Designing a minibinder against a thiamine-binding protein domain

The starting design is an 89-residue minibinder that lies against its target, a thiamine-binding protein domain-containing protein, mainly through its second helix. All structures and binding outcomes here are computed, not measured.

Target sequence: MLAELSIVPLGRGEHLASAIAEVLDVVDRSGIRYKFTPCGTCLEGEWDEVMEVVRQCHARARQGSPHVMTTLRIEDEAGENDKLTRNVTSVEEKLGRQLAEAGGIVR

Starting design: SDEKVKREGDKLYIDVKKYDIRMIIDKKNRTMTADLTEDGKEKFMKDMGIPESFVSAVIAQGFFGPNALKLGFLKADEFDEDYLVIINN

Modelled complex:
């Protein structure tokens, strides 16, 4: 299962960046397969594994902000896995360059 | 707010002086770029508590996408997921 997670803690850019940094640390420490993108974080794993990471990310954002908007987009295709690698590589090949950040996401 | 924002036609210039980050959102060409200095990047990494490999993602997600709407940089009809985002760090 592939999920795109977007967390919007209400605040200014500088405050917002700190909140985002805390959320990305939760993702990294979780041990789940992930890619950071400009618009959100892609997670790949089993349903319960992904949803637990989503819960933890939202909870961490709520510790620093009383108002958090969390958006989750799920792509779940029977018999398919490792979409993070294929999707990121395909975007890089089409753009003809290596993305310097946690890879681009195919939208 | 630490940002200085200047709007010029289809372009939005955002200067985050605390971290020496300069960003440009080009609504016509659907691009967002950010340029960092080494000193600004080091200060940003320290203040955010992140390794260098996270810098681009934190800046992009912190200032762009849905957060650009919240910050008032873009209206709902000006944002989409097809923007090309480049963080020069």
């Amino acid at each position: 299962m592939l999920a795109e997670l977007s967390i919007v803690p209400l605040g200014r850019g500088e405050h917002l960046a700190s909140a985002i940094a805390e959320v990305l640390d939760v993702v990294d420490r979780s041990g789940i397969r992930y890619k950071f993108t400009p618009c959100g974080t892609c997670l790949e794993g089993e349903w319960d594994e992904v949803m637990e990471v989503v819960r933890q990310c939202h909870a961490r954002a709520r510790q620093g902000s009383p108002h958090v908007m969390t958006t989750l987009r799920i792509e779940d295709e029977a018999g398919e896995n490792d979409k993070l690698t294929r999707n990121v590589t395909s975007v890089e090949e089409k753009l003809g360059r290596q993305l310097a950040e946690a890879g681009g996401i195919v939208r | 707010s630490d940002e200085k924002v200047k709007r010029e036609g289809d372009k939005l210039y955002i200067d985050v002086k605390k971290y020496d980050i300069r960003m440009i959102i080009d609504k016509k060409n659907r691009t967002m770029t950010a340029d960092l200095t080494e000193d600004g990047k080091e200060k940003f990494m320290k203040d955010m508590g992140i390794p260098e490999s996270f810098v681009s993602a934190v800046i992009a997600q912190g200032f762009f996408g849905p957060n650009a709407l919240k910050l008032g940089f873009l209206k709902a009809d000006e944002f989409d997921e097809d923007y090309l985002v480049i963080i020069n760090n």

The binder's first helix rests on Ala17 and Ser18 in a helix of the target, and its second helix extends from target Leu24 and Phe36 to Val8 and Leu10. Midway along, binder Gln61 hydrogen-bonds to the target's Thr37 to Thr41 segment. Each mutant is made from, and compared with, the baseline, meaning the best design so far.

1. What happens on changing isoleucine 50 to tryptophan and valine 85 to arginine? Ile50, in a loop, touches target Ala21, while Val85, on a strand, touches target Pro38. Prediction: The pair is predicted to diminish binding greatly. No reliable bound arrangement emerges, so neither the added bulk nor the charge can be singled out.

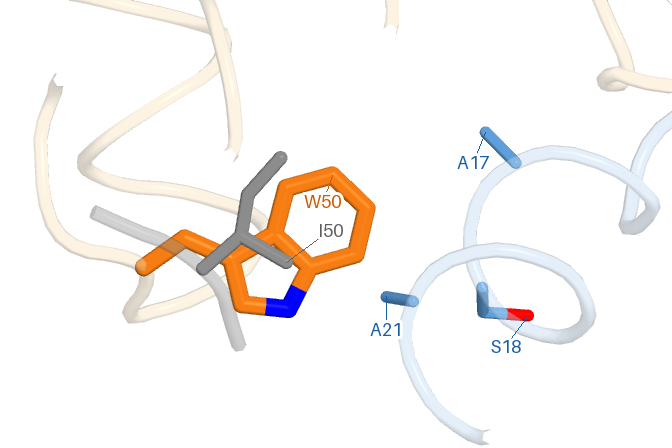
Isoleucine 50 to tryptophan near target Ala17, Ser18 and Ala21, with the old side chain gray, the new one orange and target residues blue. In every panel, a dashed line is a polar contact in that particular model; a bond that most other predictions lack is treated as absent in the text.

2. How does phenylalanine 64 to aspartate fare? This second-helix ring lies against target Cys39. Prediction: Binding is predicted to diminish sharply, and the binder cannot be placed with confidence. Exchanging a large nonpolar ring for a charge may harm the interface or the binder's own fold.

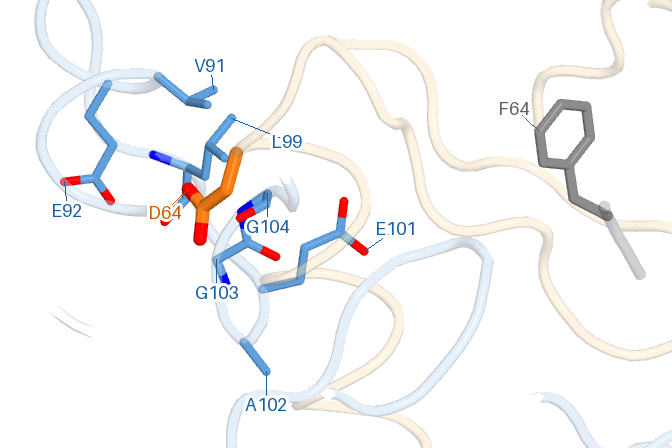
Phenylalanine 64 to aspartate, overlaid on the baseline pose, with target Val91, Glu92, Leu99 and Glu101.

3. What about glutamine 61 to leucine with proline 66 to tryptophan, both in the second helix? Gln61 hydrogen-bonds to target Thr41 and the backbone of Thr37 and Gly40, and Pro66 touches target Val8. Prediction: This mutant is predicted to diminish binding severely, leaving its position uncertain. Leucine cannot make those side-chain hydrogen bonds, a likely cost, though tryptophan may contribute.

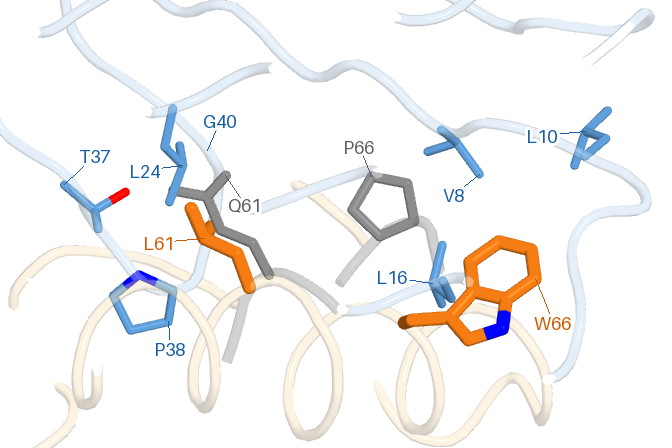
Glutamine 61 to leucine and proline 66 to tryptophan, with target Val8, Leu10, Thr37 and Gly40.

4. What follows from phenylalanine 54 to methionine and leucine 69 to valine, in the same helix? Phe54 touches target Leu24, Asp28 and Phe36, while Leu69 has no consistent partner. Prediction: Together they are predicted to boost binding, and both enter the baseline. The binder shifts, with Met54 keeping target Leu24 and Phe36 and Val69 reaching target Val8 and Leu10. Flexible methionine and compact valine may seat the helix better on these nonpolar patches, but their shares are unknown.

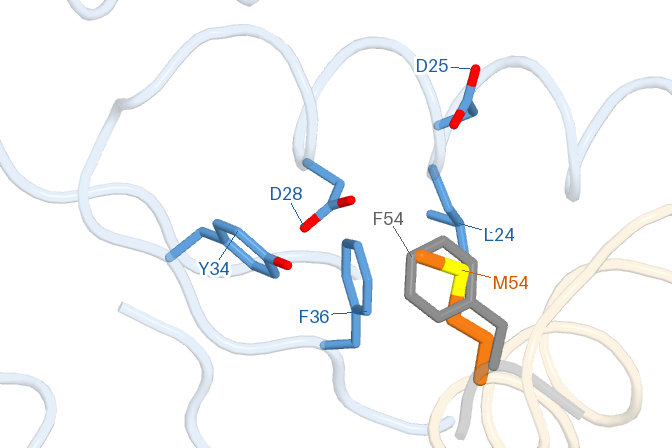
Phenylalanine 54 to methionine, with target Leu24, Asp28 and Phe36.

5. How do serine 56 to arginine and alanine 57 to aspartate affect this helix's fit? Ser56 hydrogen-bonds to the backbone of target Glu101, and Ala57 grazes target Leu24, Phe36 and Thr37. Prediction: They are predicted to diminish binding greatly. Arg56 loses the hydrogen bond and sits near target Arg107, while Asp57 meets target Phe36. Both charge repulsion and an acid against a nonpolar ring are plausible penalties.

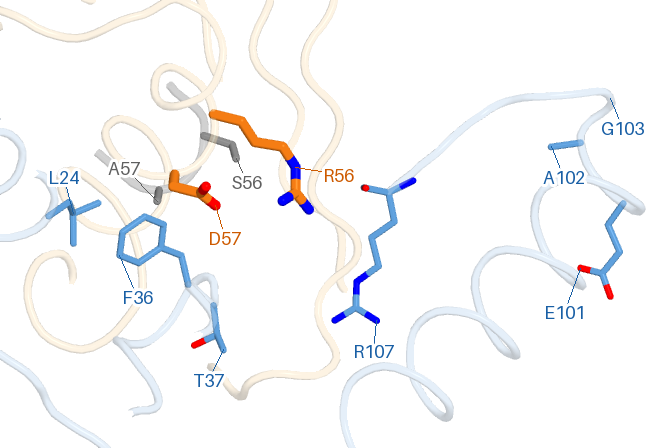
Serine 56 to arginine and alanine 57 to aspartate, with target Phe36, Glu101 and Arg107.

6. What comes of valine 58 to tryptophan with alanine 76 to threonine? Helical Val58 rests on target Ala21, and loop residue Ala76 brushes target Met69 and Thr71. Prediction: Binding is predicted to diminish steeply, with no dependable placement of the binder. Tryptophan may be too large to fit beside the target helix, though threonine's part is unresolved.

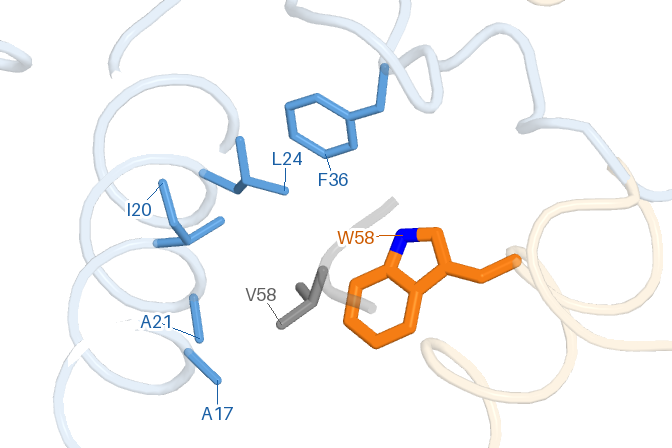
Valine 58 to tryptophan, overlaid on the baseline pose, with target Ala17, Ile20, Ala21 and Leu24.

7. What does glutamate 81 to asparagine do? This loop residue sits near target Glu4, which is also negative. Prediction: The substitution is predicted to diminish binding greatly. Asn81 touches target Cys39 instead. Removing an apparent repulsion might be expected to help, and these contacts do not explain the loss.

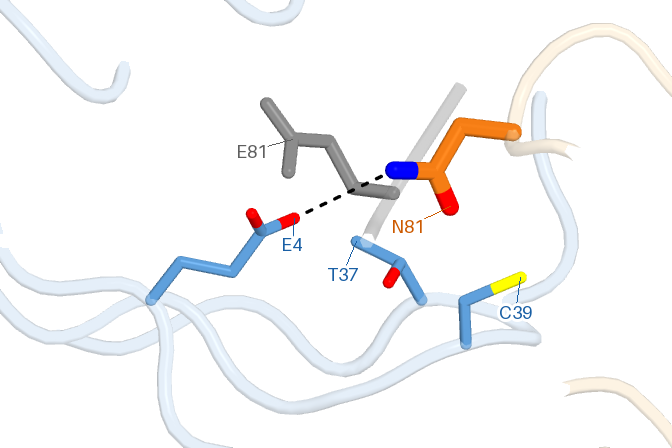
Glutamate 81 to asparagine, with target Glu4, Thr37 and Cys39.

8. How does glycine 65 to lysine fare? Gly65, in the second helix, only skims target Val8. Prediction: Lysine is predicted to boost binding and joins the baseline. It hydrogen-bonds to target Ser6 and the Cys39 backbone while lying against Val8 and Cys39. The binder shifts, bringing its Asp77 onto target Thr71 and its Phe79 onto target Glu4 and Leu5. Lysine probably suits this mixed surface because it offers a nonpolar stem and a hydrogen-bonding tip.

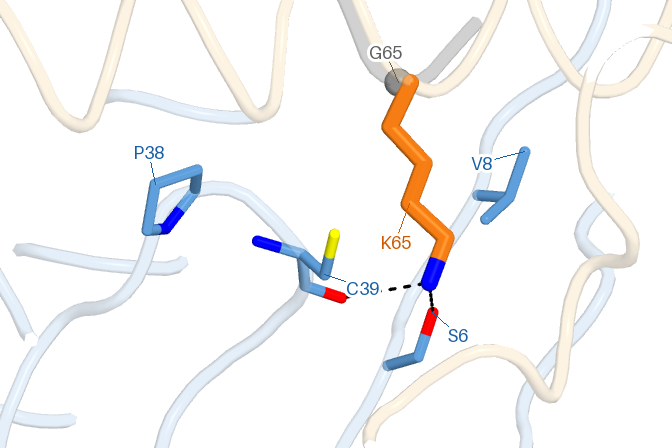
Glycine 65 to lysine, with target Ser6, Val8, Pro38 and Cys39.

9. What about glutamine 61 to valine with tyrosine 83 to isoleucine? Gln61 still bonds to target Thr37, Gly40 and Thr41, and loop residue Tyr83 covers target Pro38 and Cys39. Prediction: The pair is predicted to diminish binding severely. In a shifted pose, Val61 touches target Ile20, Ile83 has no lasting contact, and binder Lys18 loses its salt bridge to target Glu14. As with leucine, the missing glutamine hydrogen bonds are a likely cause, though again not an isolated one.

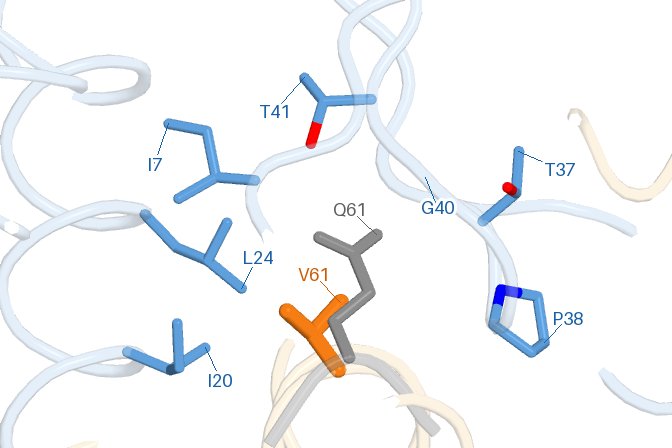
Glutamine 61 to valine, with target Ile20, Thr37, Gly40 and Thr41.

10. What happens with glutamate 3 to tryptophan and valine 69 to phenylalanine? Glu3, on the first strand, hydrogen-bonds to the backbone of target Gly13, and Val69 touches target Val8. Prediction: Binding is predicted to diminish greatly. Trp3 merely grazes target Gly13 and Glu14, while Phe69 meets target Leu10 and Met69. The binder moves, separating its Lys18 from target Glu14 and its Ala57 from target Phe36. Either large ring could be displacing it.

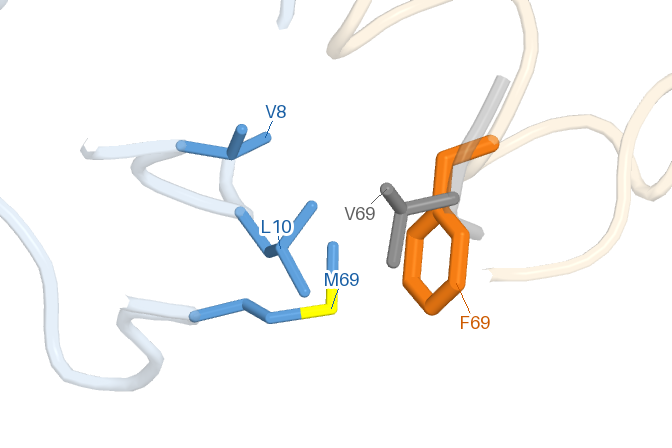
Valine 69 to phenylalanine, with target Val8, Leu10 and Met69.

11. How do phenylalanine 44 to histidine and lysine 65 to glutamate fare? Phe44, in the first helix, brushes target Ala17, and Lys65 bonds to target Ser6 and Cys39. Prediction: They are predicted to diminish binding sharply, and no trustworthy complex emerges. Glutamate cannot donate a hydrogen bond to a backbone carbonyl as lysine can, which may matter, while histidine could disturb the binder's own packing.

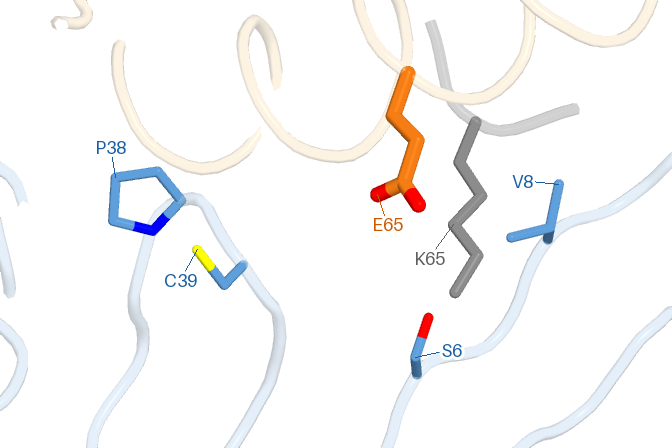
Lysine 65 to glutamate, with target Ser6, Val8, Pro38 and Cys39.

12. What follows from alanine 57 to aspartate with valine 85 to isoleucine? Ala57 rests on target Phe36, and Val85 on target Pro38. Prediction: This combination is predicted to diminish binding greatly. Both contacts persist and Asp57 also reaches target Gly103, but binder Lys18 no longer lies against target Glu14. Isoleucine is a mild change, so suspicion falls on aspartate, which again puts a charge against the aromatic ring.

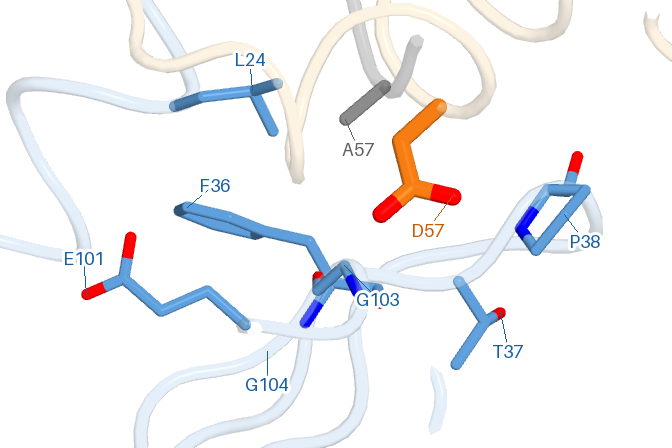
Alanine 57 to aspartate, with target Leu24, Phe36 and Gly103.

13. What comes of alanine 76 to tyrosine and phenylalanine 79 to serine, in one loop? Ala76 touches target Met69 and bonds through its backbone to target Ser6, while Phe79 covers target Glu4, Leu5, Ser6 and Thr71. Prediction: Binding is predicted to diminish steeply. Neither new residue holds a contact, and the shifted binder also loses its Gln61 bond to target Thr41 and its Asp77 contact with target Thr71. The loop probably needs its small residue, its ring, or both to lie against the target's strands.

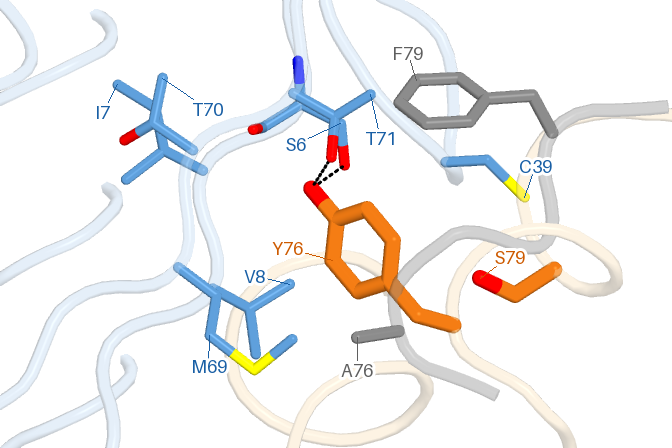
Alanine 76 to tyrosine and phenylalanine 79 to serine, with the old binder overlaid on the new pose near target Ser6, Met69 and Thr71.

14. What do glutamate 78 to aspartate and isoleucine 86 to threonine do? Loop residue Glu78 grazes target Cys39, and strand residue Ile86 has no regular target partner. Prediction: The pair is predicted to boost binding, and both are carried forward. Neither position changes its contacts. Elsewhere, binder Lys70 gains a hydrogen bond to the backbone of target Gly11, while binder Lys18, Lys65 and Asp77 lose some packing. The benefit may be indirect, as the contacts offer no clear explanation.

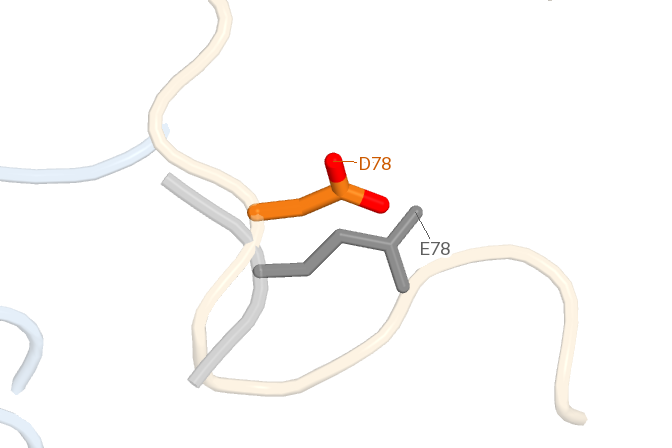
Glutamate 78 to aspartate, with no target residue near enough to be drawn.

15. How does leucine 84 to phenylalanine fare? This strand residue sits against target Leu95. Prediction: It is predicted to diminish binding. Phe84 keeps no stable contact, and binder Glu81 loses its contacts with target Glu4 and Thr37. The rigid ring probably fits this spot less well than branched leucine.

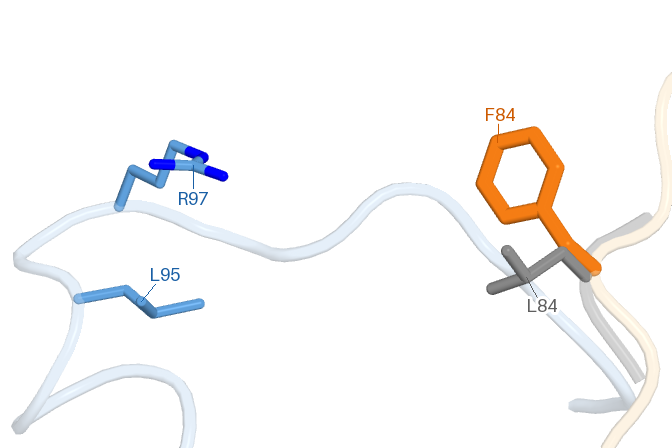
Leucine 84 to phenylalanine, with target Leu95 and Arg97.

16. What about leucine 74 to glycine with alanine 76 to arginine? In the loop, Leu74 brushes target Cys39, and Ala76 engages target Ser6 and Met69. Prediction: Together they are predicted to diminish binding greatly. Gly74 loses contact, while Arg76 keeps target Met69 and bonds to Thr71 instead of Ser6. Binder Ile50 and Val85 gain packing, but Gln61 loses target Thr41, and Phe79 loses target Glu4 and Leu5. Arginine's bulk or glycine's flexibility may unsettle the loop.

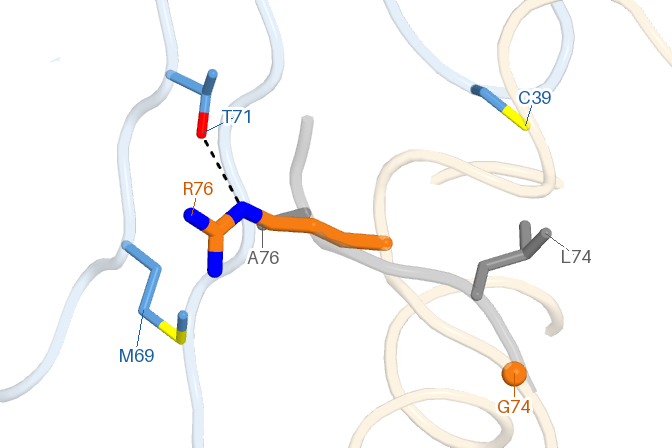
Leucine 74 to glycine and alanine 76 to arginine, with target Cys39, Met69 and Thr71.

17. What happens with methionine 48 to tryptophan and valine 58 to tryptophan? Met48, in the first helix, spans target Ala17, Ser18 and Ala21, and Val58 also touches Ala21. Prediction: Binding is predicted to diminish severely, with no convincing bound arrangement. Both mutants carrying Trp58 behave this way, suggesting crowding against the target helix, although neither tests it alone.

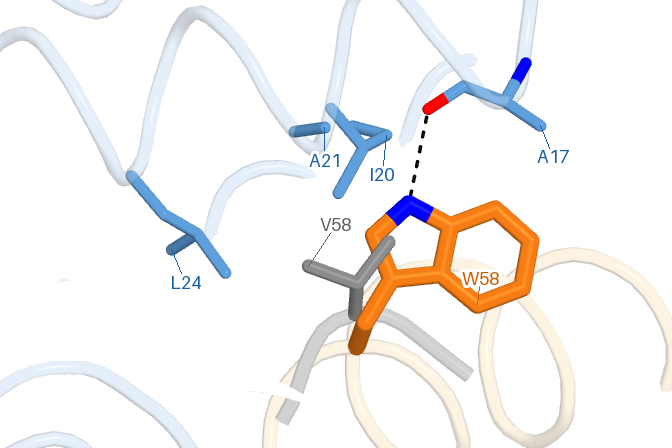
Valine 58 to tryptophan, with target Ala17, Ile20, Ala21 and Leu24.

The best design is mutant 14, which is predicted to bind far better than the start. It carries phenylalanine 54 to methionine, glycine 65 to lysine, leucine 69 to valine, glutamate 78 to aspartate and isoleucine 86 to threonine.

Final design: SDEKVKREGDKLYIDVKKYDIRMIIDKKNRTMTADLTEDGKEKFMKDMGIPESMVSAVIAQGFFKPNAVKLGFLKADDFDEDYLVTINN

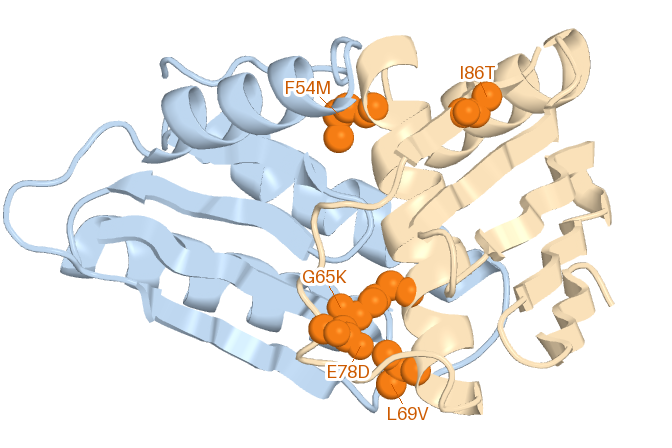
The final complex, with the target pale blue, the binder pale orange and side chains that differ from the start as orange spheres.

Against this target, the predictions favor a second helix with hydrogen-bonding side chains at its centre: Gln61 for target Thr37, Gly40 and Thr41, and Lys65 for target Ser6 and the Cys39 backbone. Lys65 is the only gain traced to a single substitution. Around these, they favor small or flexible nonpolar residues, with Met48 and Val58 on target Ala21, Met54 on target Leu24, Ala57 on target Phe36 and Val69 on target Val8.

Beyond the helix, they favor small Ala76 and aromatic Phe79 against the target's strands, Tyr83 over target Pro38 and Cys39, and Leu84 on target Leu95. Glu81 also appears worth keeping despite nearby target Glu4, and in the final model it forms a salt bridge with target Lys35.

The predictions disfavor aspartate at binder position 64, asparagine at 81 and phenylalanine at 84. With less certainty, because the substitutions come in pairs, they also argue against replacing Gln61, placing acids at 57 or 65, and adding bulk at 58, 69 or 76.